Varying an antibody against a bacterial GxxExxY protein

Our target was a bacterial protein of the GxxExxY family. Its site was a mostly helical surface, bordered by a strand and loops, with a mix of aromatic and polar side chains.

Here is the target: MTNNTEIIYKDLSYKIMGMAFKIFNELNYGMKEKYYQRAFITELETNNIKYEKEKFITLSYKNQIIGKYFIDLLIDDKIIIELKTRPALGYIHIKQVMEYLNKLNKKLAIIIYFTKDGVKYRRVVNPNI

And here is the starting antibody Fv, with its heavy and light variable domains: VH: QVQLQESGPGLVKPSETLSLTCTVSGFSISGRMLHWVRQAPGKGLEWLGVILDPEFPFYNTPFTSRLTISVDTSKNQFSLKLSSVTAADTAVYYCARDGPRYKQHWGQGTLVTVSS VL: EIVLTQSPDFQSVTPKEKVTITCRASQSVKNYLHWYQQKPDQSPKLLIKHATTLLSGIPSRFSGSGSGTDFTLTINSLEAEDAATYYCQQILEEPYTFGQGTKLEIK

The predicted pose of the binder on its target:
């Protein structure tokens, strides 16, 4: 459903999605997810946009670390980006990024899918902030 | 096999809205960059805007208040509406789609004349 | 926005000679520059992507060079069918502006 309300981080979101489509124009579908990540980093550096790659998050239970998660990119300390190629698992990806949003206290994540049917995406807004 | 075709009225009165549709066959428009470009008679190319997704259009600066680009994936079409036209908006209008490895497909263009 | 200025606006050239067309950007566009050919009454055709990469099916007499702010399109041995108007376009950031065009005619 397309929402007519204000787009959180509108200008940065436009830049990010523009980068995704340019990458797709060059690489098309069928690449490893890591290759899309490296291409995205190249675009971010070309555009002088700050980012962190492969930032990890710990999962704790009763003060014990029981797991680690790696996010693909955190852009300008604002937007979490996850790059995928298989949209059919989208609900799992949404659950994952919701956890990342809460752990990192960020407002927005975008899951970007590089598929044979084109670039697809999901915006996930943190309901707690 | 891939074809883009612009369609719409060739004559539009001043102050009214210019409306064009680009129909694409042979490829899906879903998930690709879709552009509108125009060319006034005897003049150069002017990029009007791009749409990535219904939520992500970008319009060239002079057109931000008058231009709307939209997409209808079920019909494999994307459209242009330009409001409050003047004679300066008389041009050949082209639609274009970016494909893999920047292989582009362009419509043949359609002349729109703005005249009383 | 990024302004692209081409030189020359018009050039009349003899077949089989070398032709160069320049495009200067008002700020760096890195290698995010495309070159197009437009013949009379036809839509534009992309010749070169990202400053230097020739698209499939484009004759090898066409080449592109440059990066940053200064770019050149070269036609090494001009053919009669190369008579056209040529445009540069930057695709680094929206708006994806075009240069004003360079018209080539055959003497």
């Amino acid at each position: 459903m397309t929402n007519n309300t204000e787009i959180i981080y509108k200008d940065l979101s436009y830049k990010i999605m523009g980068m995704a489509f340019k990458i797709f124009n060059e690489l098309n579908y069928g690449m490893k997810e890591k290759y899309y990540q490296r291409a995205f980093i190249t675009e971010l550096e070309t555009n002088n946009i700050k980012y962190e790659k492969e930032k990890f998050i710990t999962l704790s239970y009763k003060n014990q670390i029981i797991g680690k998660y790696f996010i693909d990119l955190l852009i300008d300390d604002k937007i979490i980006i996850e790059l995928k190629t298989r949209p059919a698992l989208g609900y799992i990806h949404i659950k994952q990024v919701m956890e990342y949003l809460n752990k990192l206290n960020k407002k927005l994540a975008i899951i970007i899918y590089f598929t044979k049917d084109g670039v697809k995406y999901r915006r996930v807004v943190n309901p707690n902030i | 096999q891939v074809q883009l075709q612009e369609s719409g009225p060739g004559l539009v009165k001043p102050s009214e809205t210019l409306s064009l549709t680009c129909t694409v066959s042979g490829f899906s428009i879903s998930g690709r960059m879709l552009h509108w470009v125009r060319q006034a008679p005897g003049k150069g190319l002017e990029w009007l805007g791009v749409i990535l997704d219904p939520e992500f259009p970008f319009y060239n600066t002079p057109f931000t208040s008058r231009l709307t680009i939209s997409v209808d994936t079920s019909k494999n079409q994307f459209s242009l509406k330009l409001s409050s036209v003047t004679a300066a908006d008389t041009a050949v209008y082209y639609c274009a789609r970016d494909g893999p490895r920047y292989k582009q497909h362009w419509g043949q263009g359609t002349l729109v004349t703005v005249s009383s | 926005e990024i302004v692209l200025t081409q030189s020359p606006d018009f050039q009349s050239v003899t077949p089989k000679e070398k032709v160069t067309i320049t495009c200067r950007a008002s700020q760096s566009v890195k290698n995010y520059l495309h070159w197009y050919q437009q013949k009379p009454d036809q839509s534009p055709k992309l010749l070169i992507k990202h400053a230097t990469t020739l698209l499939s099916g484009i004759p090898s007499r066409f080449s592109g060079s440059g990066s940053g702010t200064d770019f050149t399109l070269t036609i090494n041995s001009l053919e009669a069918e190369d008579a056209a108007t040529y445009y540069c376009q930057q695709i680094l950031e929206e708006p994806y502006t075009f240069g004003q065009g360079t018209k080539l005619e055959i003497k």

Numbering runs sequentially along each chain, rather than by an antibody scheme. Every structure and outcome I describe was computed, so treat each as a plausible prediction that no experiment has checked.

1. Let's begin with heavy-chain G31M, in CDR-H1. This mutant's predicted engagement with the target faded sharply. The glycine had formed a backbone-to-backbone hydrogen bond with target V119, on the strand. With methionine, the antibody could no longer be placed reliably on the target. Glycine has no side chain, and adding one may have disturbed that close approach of the backbones.

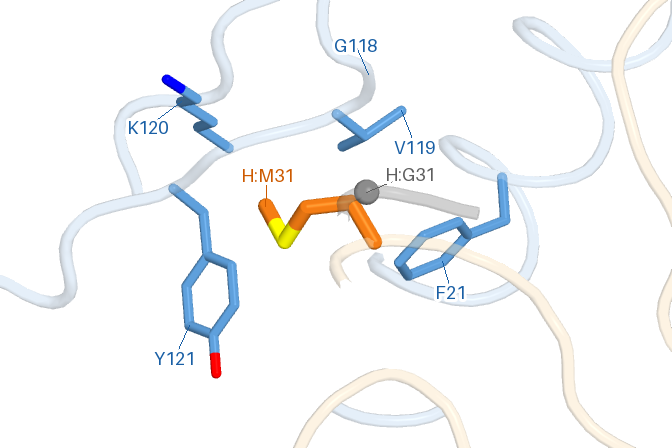
Heavy-chain G31M is shown near target G118, V119 and K120, with the old side chain gray, the new one orange and target residues blue. Here and below, any dashes link polar atoms that lie close in one sampled model; the text counts only contacts that most of the models share.

2. With heavy-chain L52K, in CDR-H2, the antibody was predicted to bind far less tightly. Leucine had rested against target M17 and F21, a hydrophobic patch, whereas the lysine mutant gave no dependable complex. My inference is that this patch offered nothing to repay the cost of burying a charge.

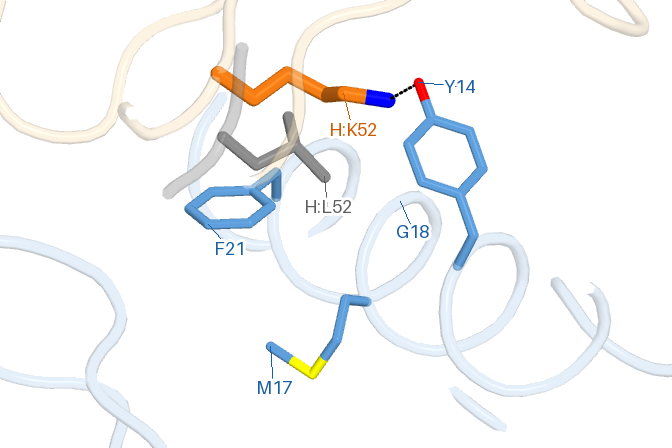
Heavy-chain L52K is shown with target Y14, M17, G18 and F21.

3. Honestly, the heavy-chain M33V mutant looked like a large step backward in the predictions. This CDR-H1 methionine had also leaned on target F21, and with valine the binding arrangement became uncertain. Valine is still hydrophobic, but it is shorter and branches near the backbone, so perhaps it could not reach the ring.

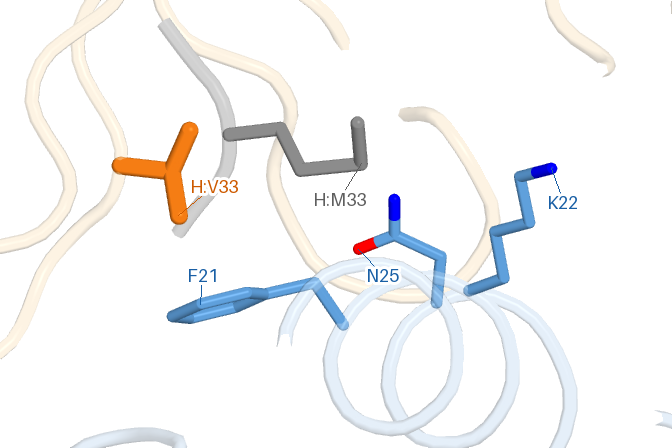
Heavy-chain M33V appears beside target F21, K22 and N25.

4. Heavy-chain F56H, in CDR-H2, appeared to be about neutral for predicted binding. Phenylalanine had lain against target S13, Y14, M17 and Y121. Histidine kept all of these but S13 and added a hydrogen bond to target Y121, while heavy-chain Y102 lost its backbone bond to target N25. A smaller, more polar ring could apparently do much the same job, but it was not carried forward.

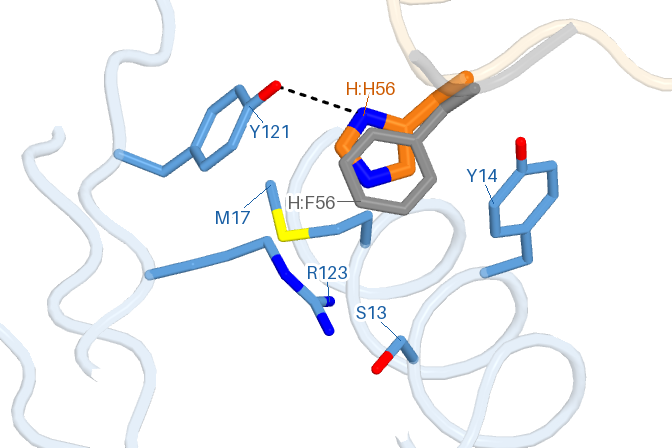
Heavy-chain F56H is shown among target S13, Y14, M17 and Y121.

5. Judged against the best design so far, still the starting one, heavy-chain G31I with R32V conferred greatly diminished binding in the model. Next to the glycine's bond with target V119, the arginine had contacted target F24 and hydrogen-bonded to target N28. The mutant yielded no trustworthy structure of the complex. Isoleucine may have strained the loop, and valine's side chain cannot hydrogen-bond, but their effects were not separated.

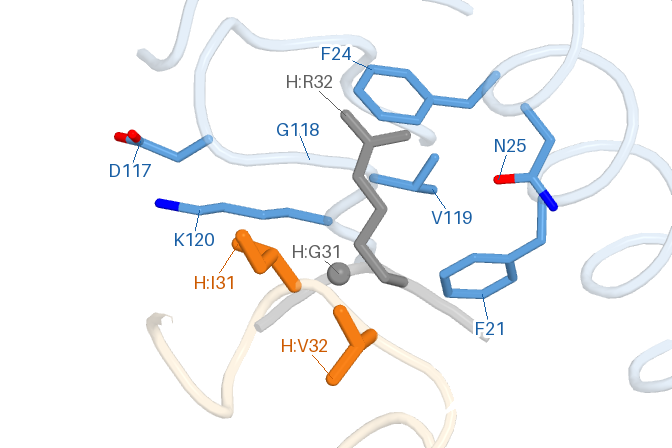
Heavy-chain G31I and R32V appear near target F21, F24, N25 and V119.

6. Swapped into the best design so far, heavy-chain P100H and Y102E, both in CDR-H3, severely impaired predicted binding. Proline had sat against target N28, and tyrosine had both contacted target N25 and bonded to its backbone. No convincing placement remained. Losing proline's rigidity could have mattered, as could bringing a negative charge near target E26, but I cannot blame either alone.

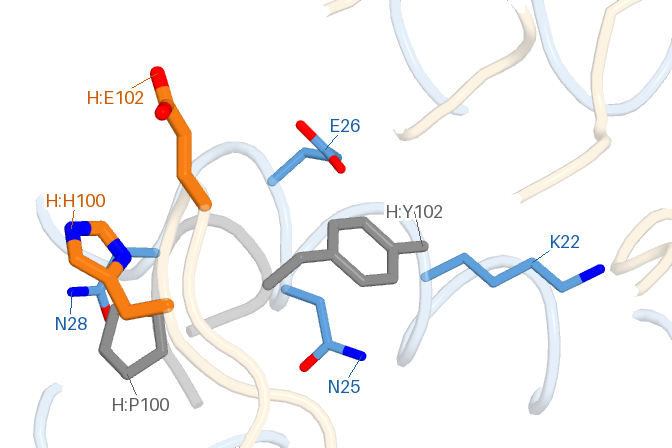
Heavy-chain P100H and Y102E are shown with target K22, N25, E26 and N28.

7. For heavy-chain G31Y with D53V, predicted engagement with the target faded. Tyrosine lay along target G118, V119 and K120, but without glycine's backbone bond. In CDR-H2, aspartate had touched and hydrogen-bonded to target Y121, while valine only grazed target F21. Heavy-chain E55 gained contact with target Y121, yet heavy-chain S30, R32 and D98 lost their hydrogen bonds to target K120, N28 and N25, respectively. So a large residue could fit at heavy-chain position 31, although the new packing apparently did not make up for the lost bonds.

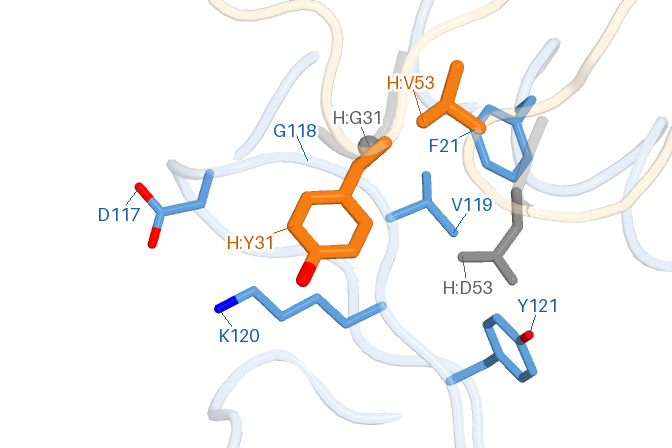
Heavy-chain G31Y and D53V appear with target F21, G118, V119, K120 and Y121.

8. With heavy-chain I29V, the antibody was predicted to bind more tightly. Neither residue at this CDR-H1 position made lasting contact with the target, but nearby heavy-chain R32 gained a hydrogen bond to the backbone of target F24. Trimming the side chain may have let the loop settle differently. This mutant became the best design so far.

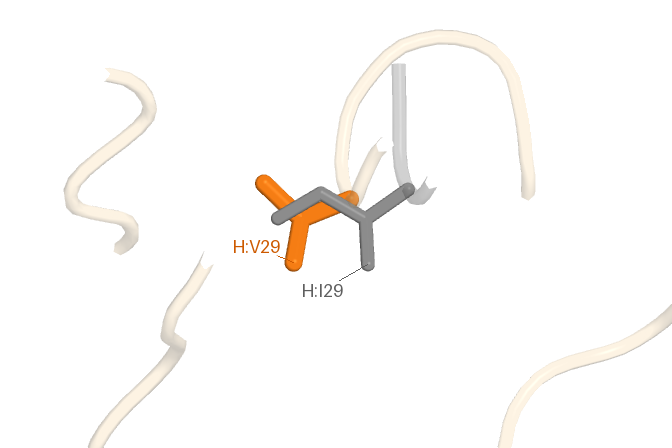
Heavy-chain I29V is shown with no target residue close enough to draw.

9. The heavy-chain R32G mutant, built on that design, looked like a major step backward in the model. Arginine had lain against target F24 and bonded both to its backbone and to target N28. With glycine, the complex was poorly defined. Removing the side chain presumably cost those interactions and may also have loosened the loop.

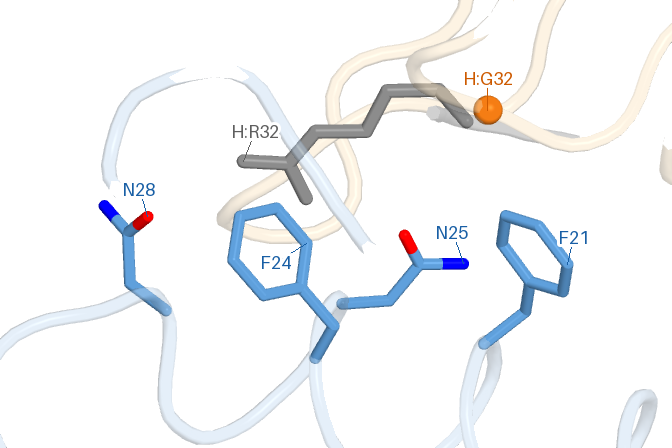
Heavy-chain R32G appears beside target F21, F24, N25 and N28.

10. Heavy-chain G31M, now alongside I29V, appeared to compromise predicted binding severely. Glycine had still held its backbone bond to target V119, and methionine again left the docking unresolved. Whatever I29V had done for the loop, it had not made this replacement tolerable.

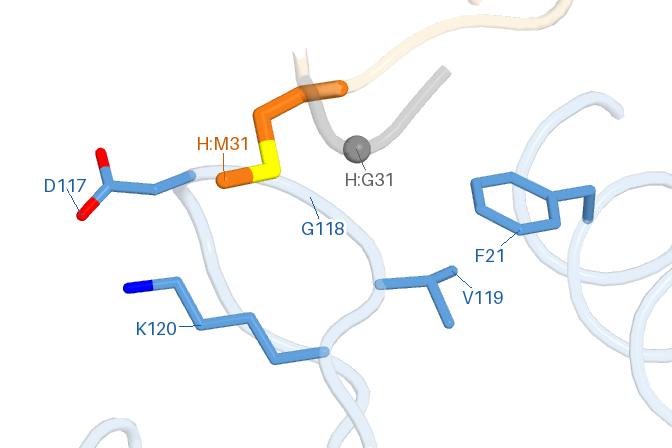
Heavy-chain G31M is shown near target D117, G118, V119 and K120.

11. Judged against the best design so far, heavy-chain R32M conferred much weaker predicted binding. Arginine's contacts with target F24 and N28 gave way to a complex too uncertain to interpret. Methionine is long and flexible, but it lacks arginine's charged, hydrogen-bonding tip, which suggests that length alone was not enough here.

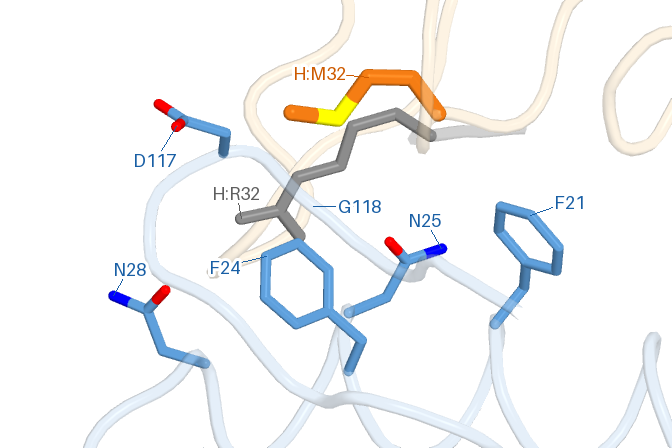
Heavy-chain R32M appears with target F21, F24, N25 and N28.

12. Swapped into the best design so far, light-chain K30H and L55E strongly impaired computed binding. In CDR-L1, histidine touched target T46 just as lysine had, and in CDR-L2 neither leucine nor glutamate steadily met the target. However, light-chain K49 lost its salt bridge to target E26, and heavy-chain R32 lost its bond to the backbone of target F24. The new glutamate might have competed for light-chain K49, though it was never tested alone.

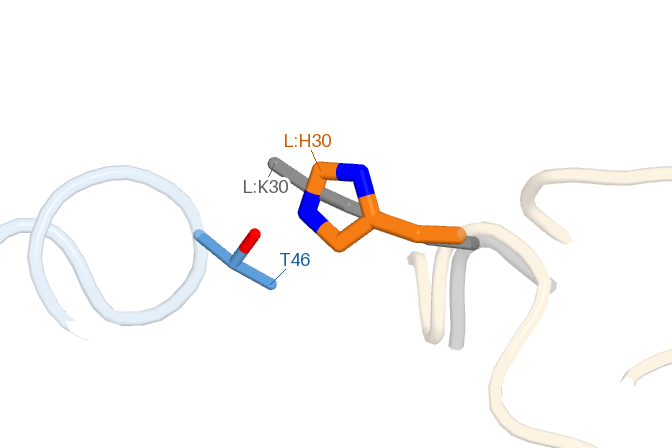
Light-chain K30H is shown beside target T46.

13. The heavy-chain D53S mutant's predicted engagement with the target intensified. Serine gave up aspartate's packing and hydrogen bond with target Y121 and merely brushed target F21. Heavy-chain E55 gained contact with target Y121, while heavy-chain R32 lost its bond to the target F24 backbone and heavy-chain F56 lost touch with target S13. These contacts do not readily explain the gain. D53S joined I29V in the best design so far.

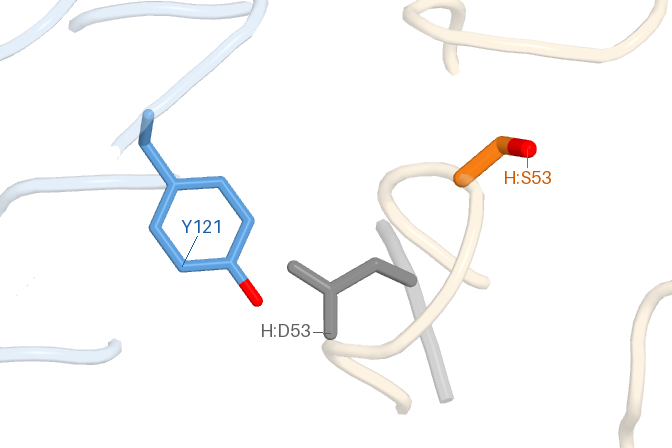
Heavy-chain D53S appears next to target Y121.

14. With heavy-chain L34N and Y102G, the antibody appeared to bind more tightly in the model. Position 34, in CDR-H1, had no stable target contact before or after. Glycine surrendered tyrosine's packing against target N25 and E26, along with the backbone bond to N25. Meanwhile, heavy-chain L52 reached target Y14, and heavy-chain S53 now touched and hydrogen-bonded to target Y121. The pair may have let CDR-H2 seat more closely, though neither can take the credit alone. Both were kept.

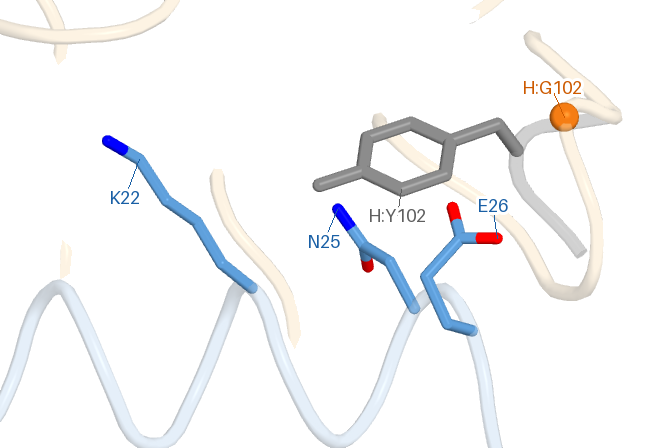
Heavy-chain Y102G is shown with target K22, N25 and E26.

That mutant was the best overall. It carried heavy-chain I29V, L34N, D53S and Y102G, had a confidently modelled interface, and was predicted to be far better than the start.

Here is its sequence: VH: QVQLQESGPGLVKPSETLSLTCTVSGFSVSGRMNHWVRQAPGKGLEWLGVILSPEFPFYNTPFTSRLTISVDTSKNQFSLKLSSVTAADTAVYYCARDGPRGKQHWGQGTLVTVSS VL: EIVLTQSPDFQSVTPKEKVTITCRASQSVKNYLHWYQQKPDQSPKLLIKHATTLLSGIPSRFSGSGSGTDFTLTINSLEAEDAATYYCQQILEEPYTFGQGTKLEIK

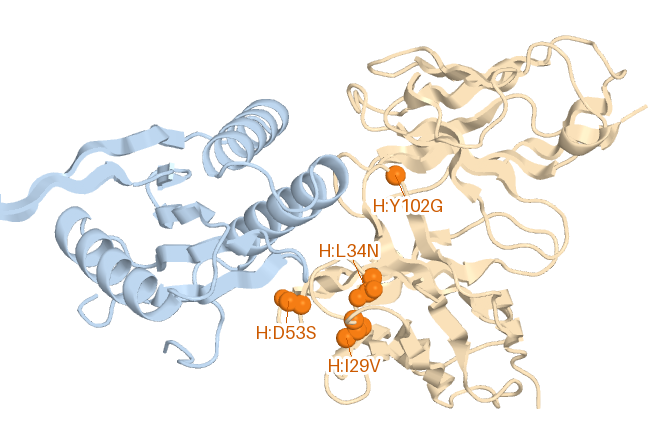
The whole final complex is shown with the target pale blue, the antibody pale orange and side chains that differ from the start as orange spheres.

So what did this target want? In heavy-chain CDR-H1, the predictions favored glycine at 31 for the backbone bond to target V119, and arginine at 32 to lie against target F24 and bond to target N25 and N28. They favored hydrophobic side chains with enough reach, heavy-chain M33 and L52, over target F21. At heavy-chain 56, either a phenylalanine or a histidine ring suited target Y14, M17 and Y121, and at heavy-chain 53, serine was preferred to aspartate.

Around that core, the favored design kept polar contacts, none tested by direct replacement: heavy-chain D98 and R101 with target N25, light-chain Y32 with target E43, light-chain K49 with target E26, and CDR-L3 with target K22.

The predictions argued against adding bulk at heavy-chain 31, removing the arginine at 32, shortening 33 or putting lysine at 52. They also disfavored the pairs heavy-chain P100H with Y102E and light-chain K30H with L55E. What they favored was keeping the central contacts while using smaller side chains at certain neighboring positions, even one such as heavy-chain 29 that made no steady contact with the target.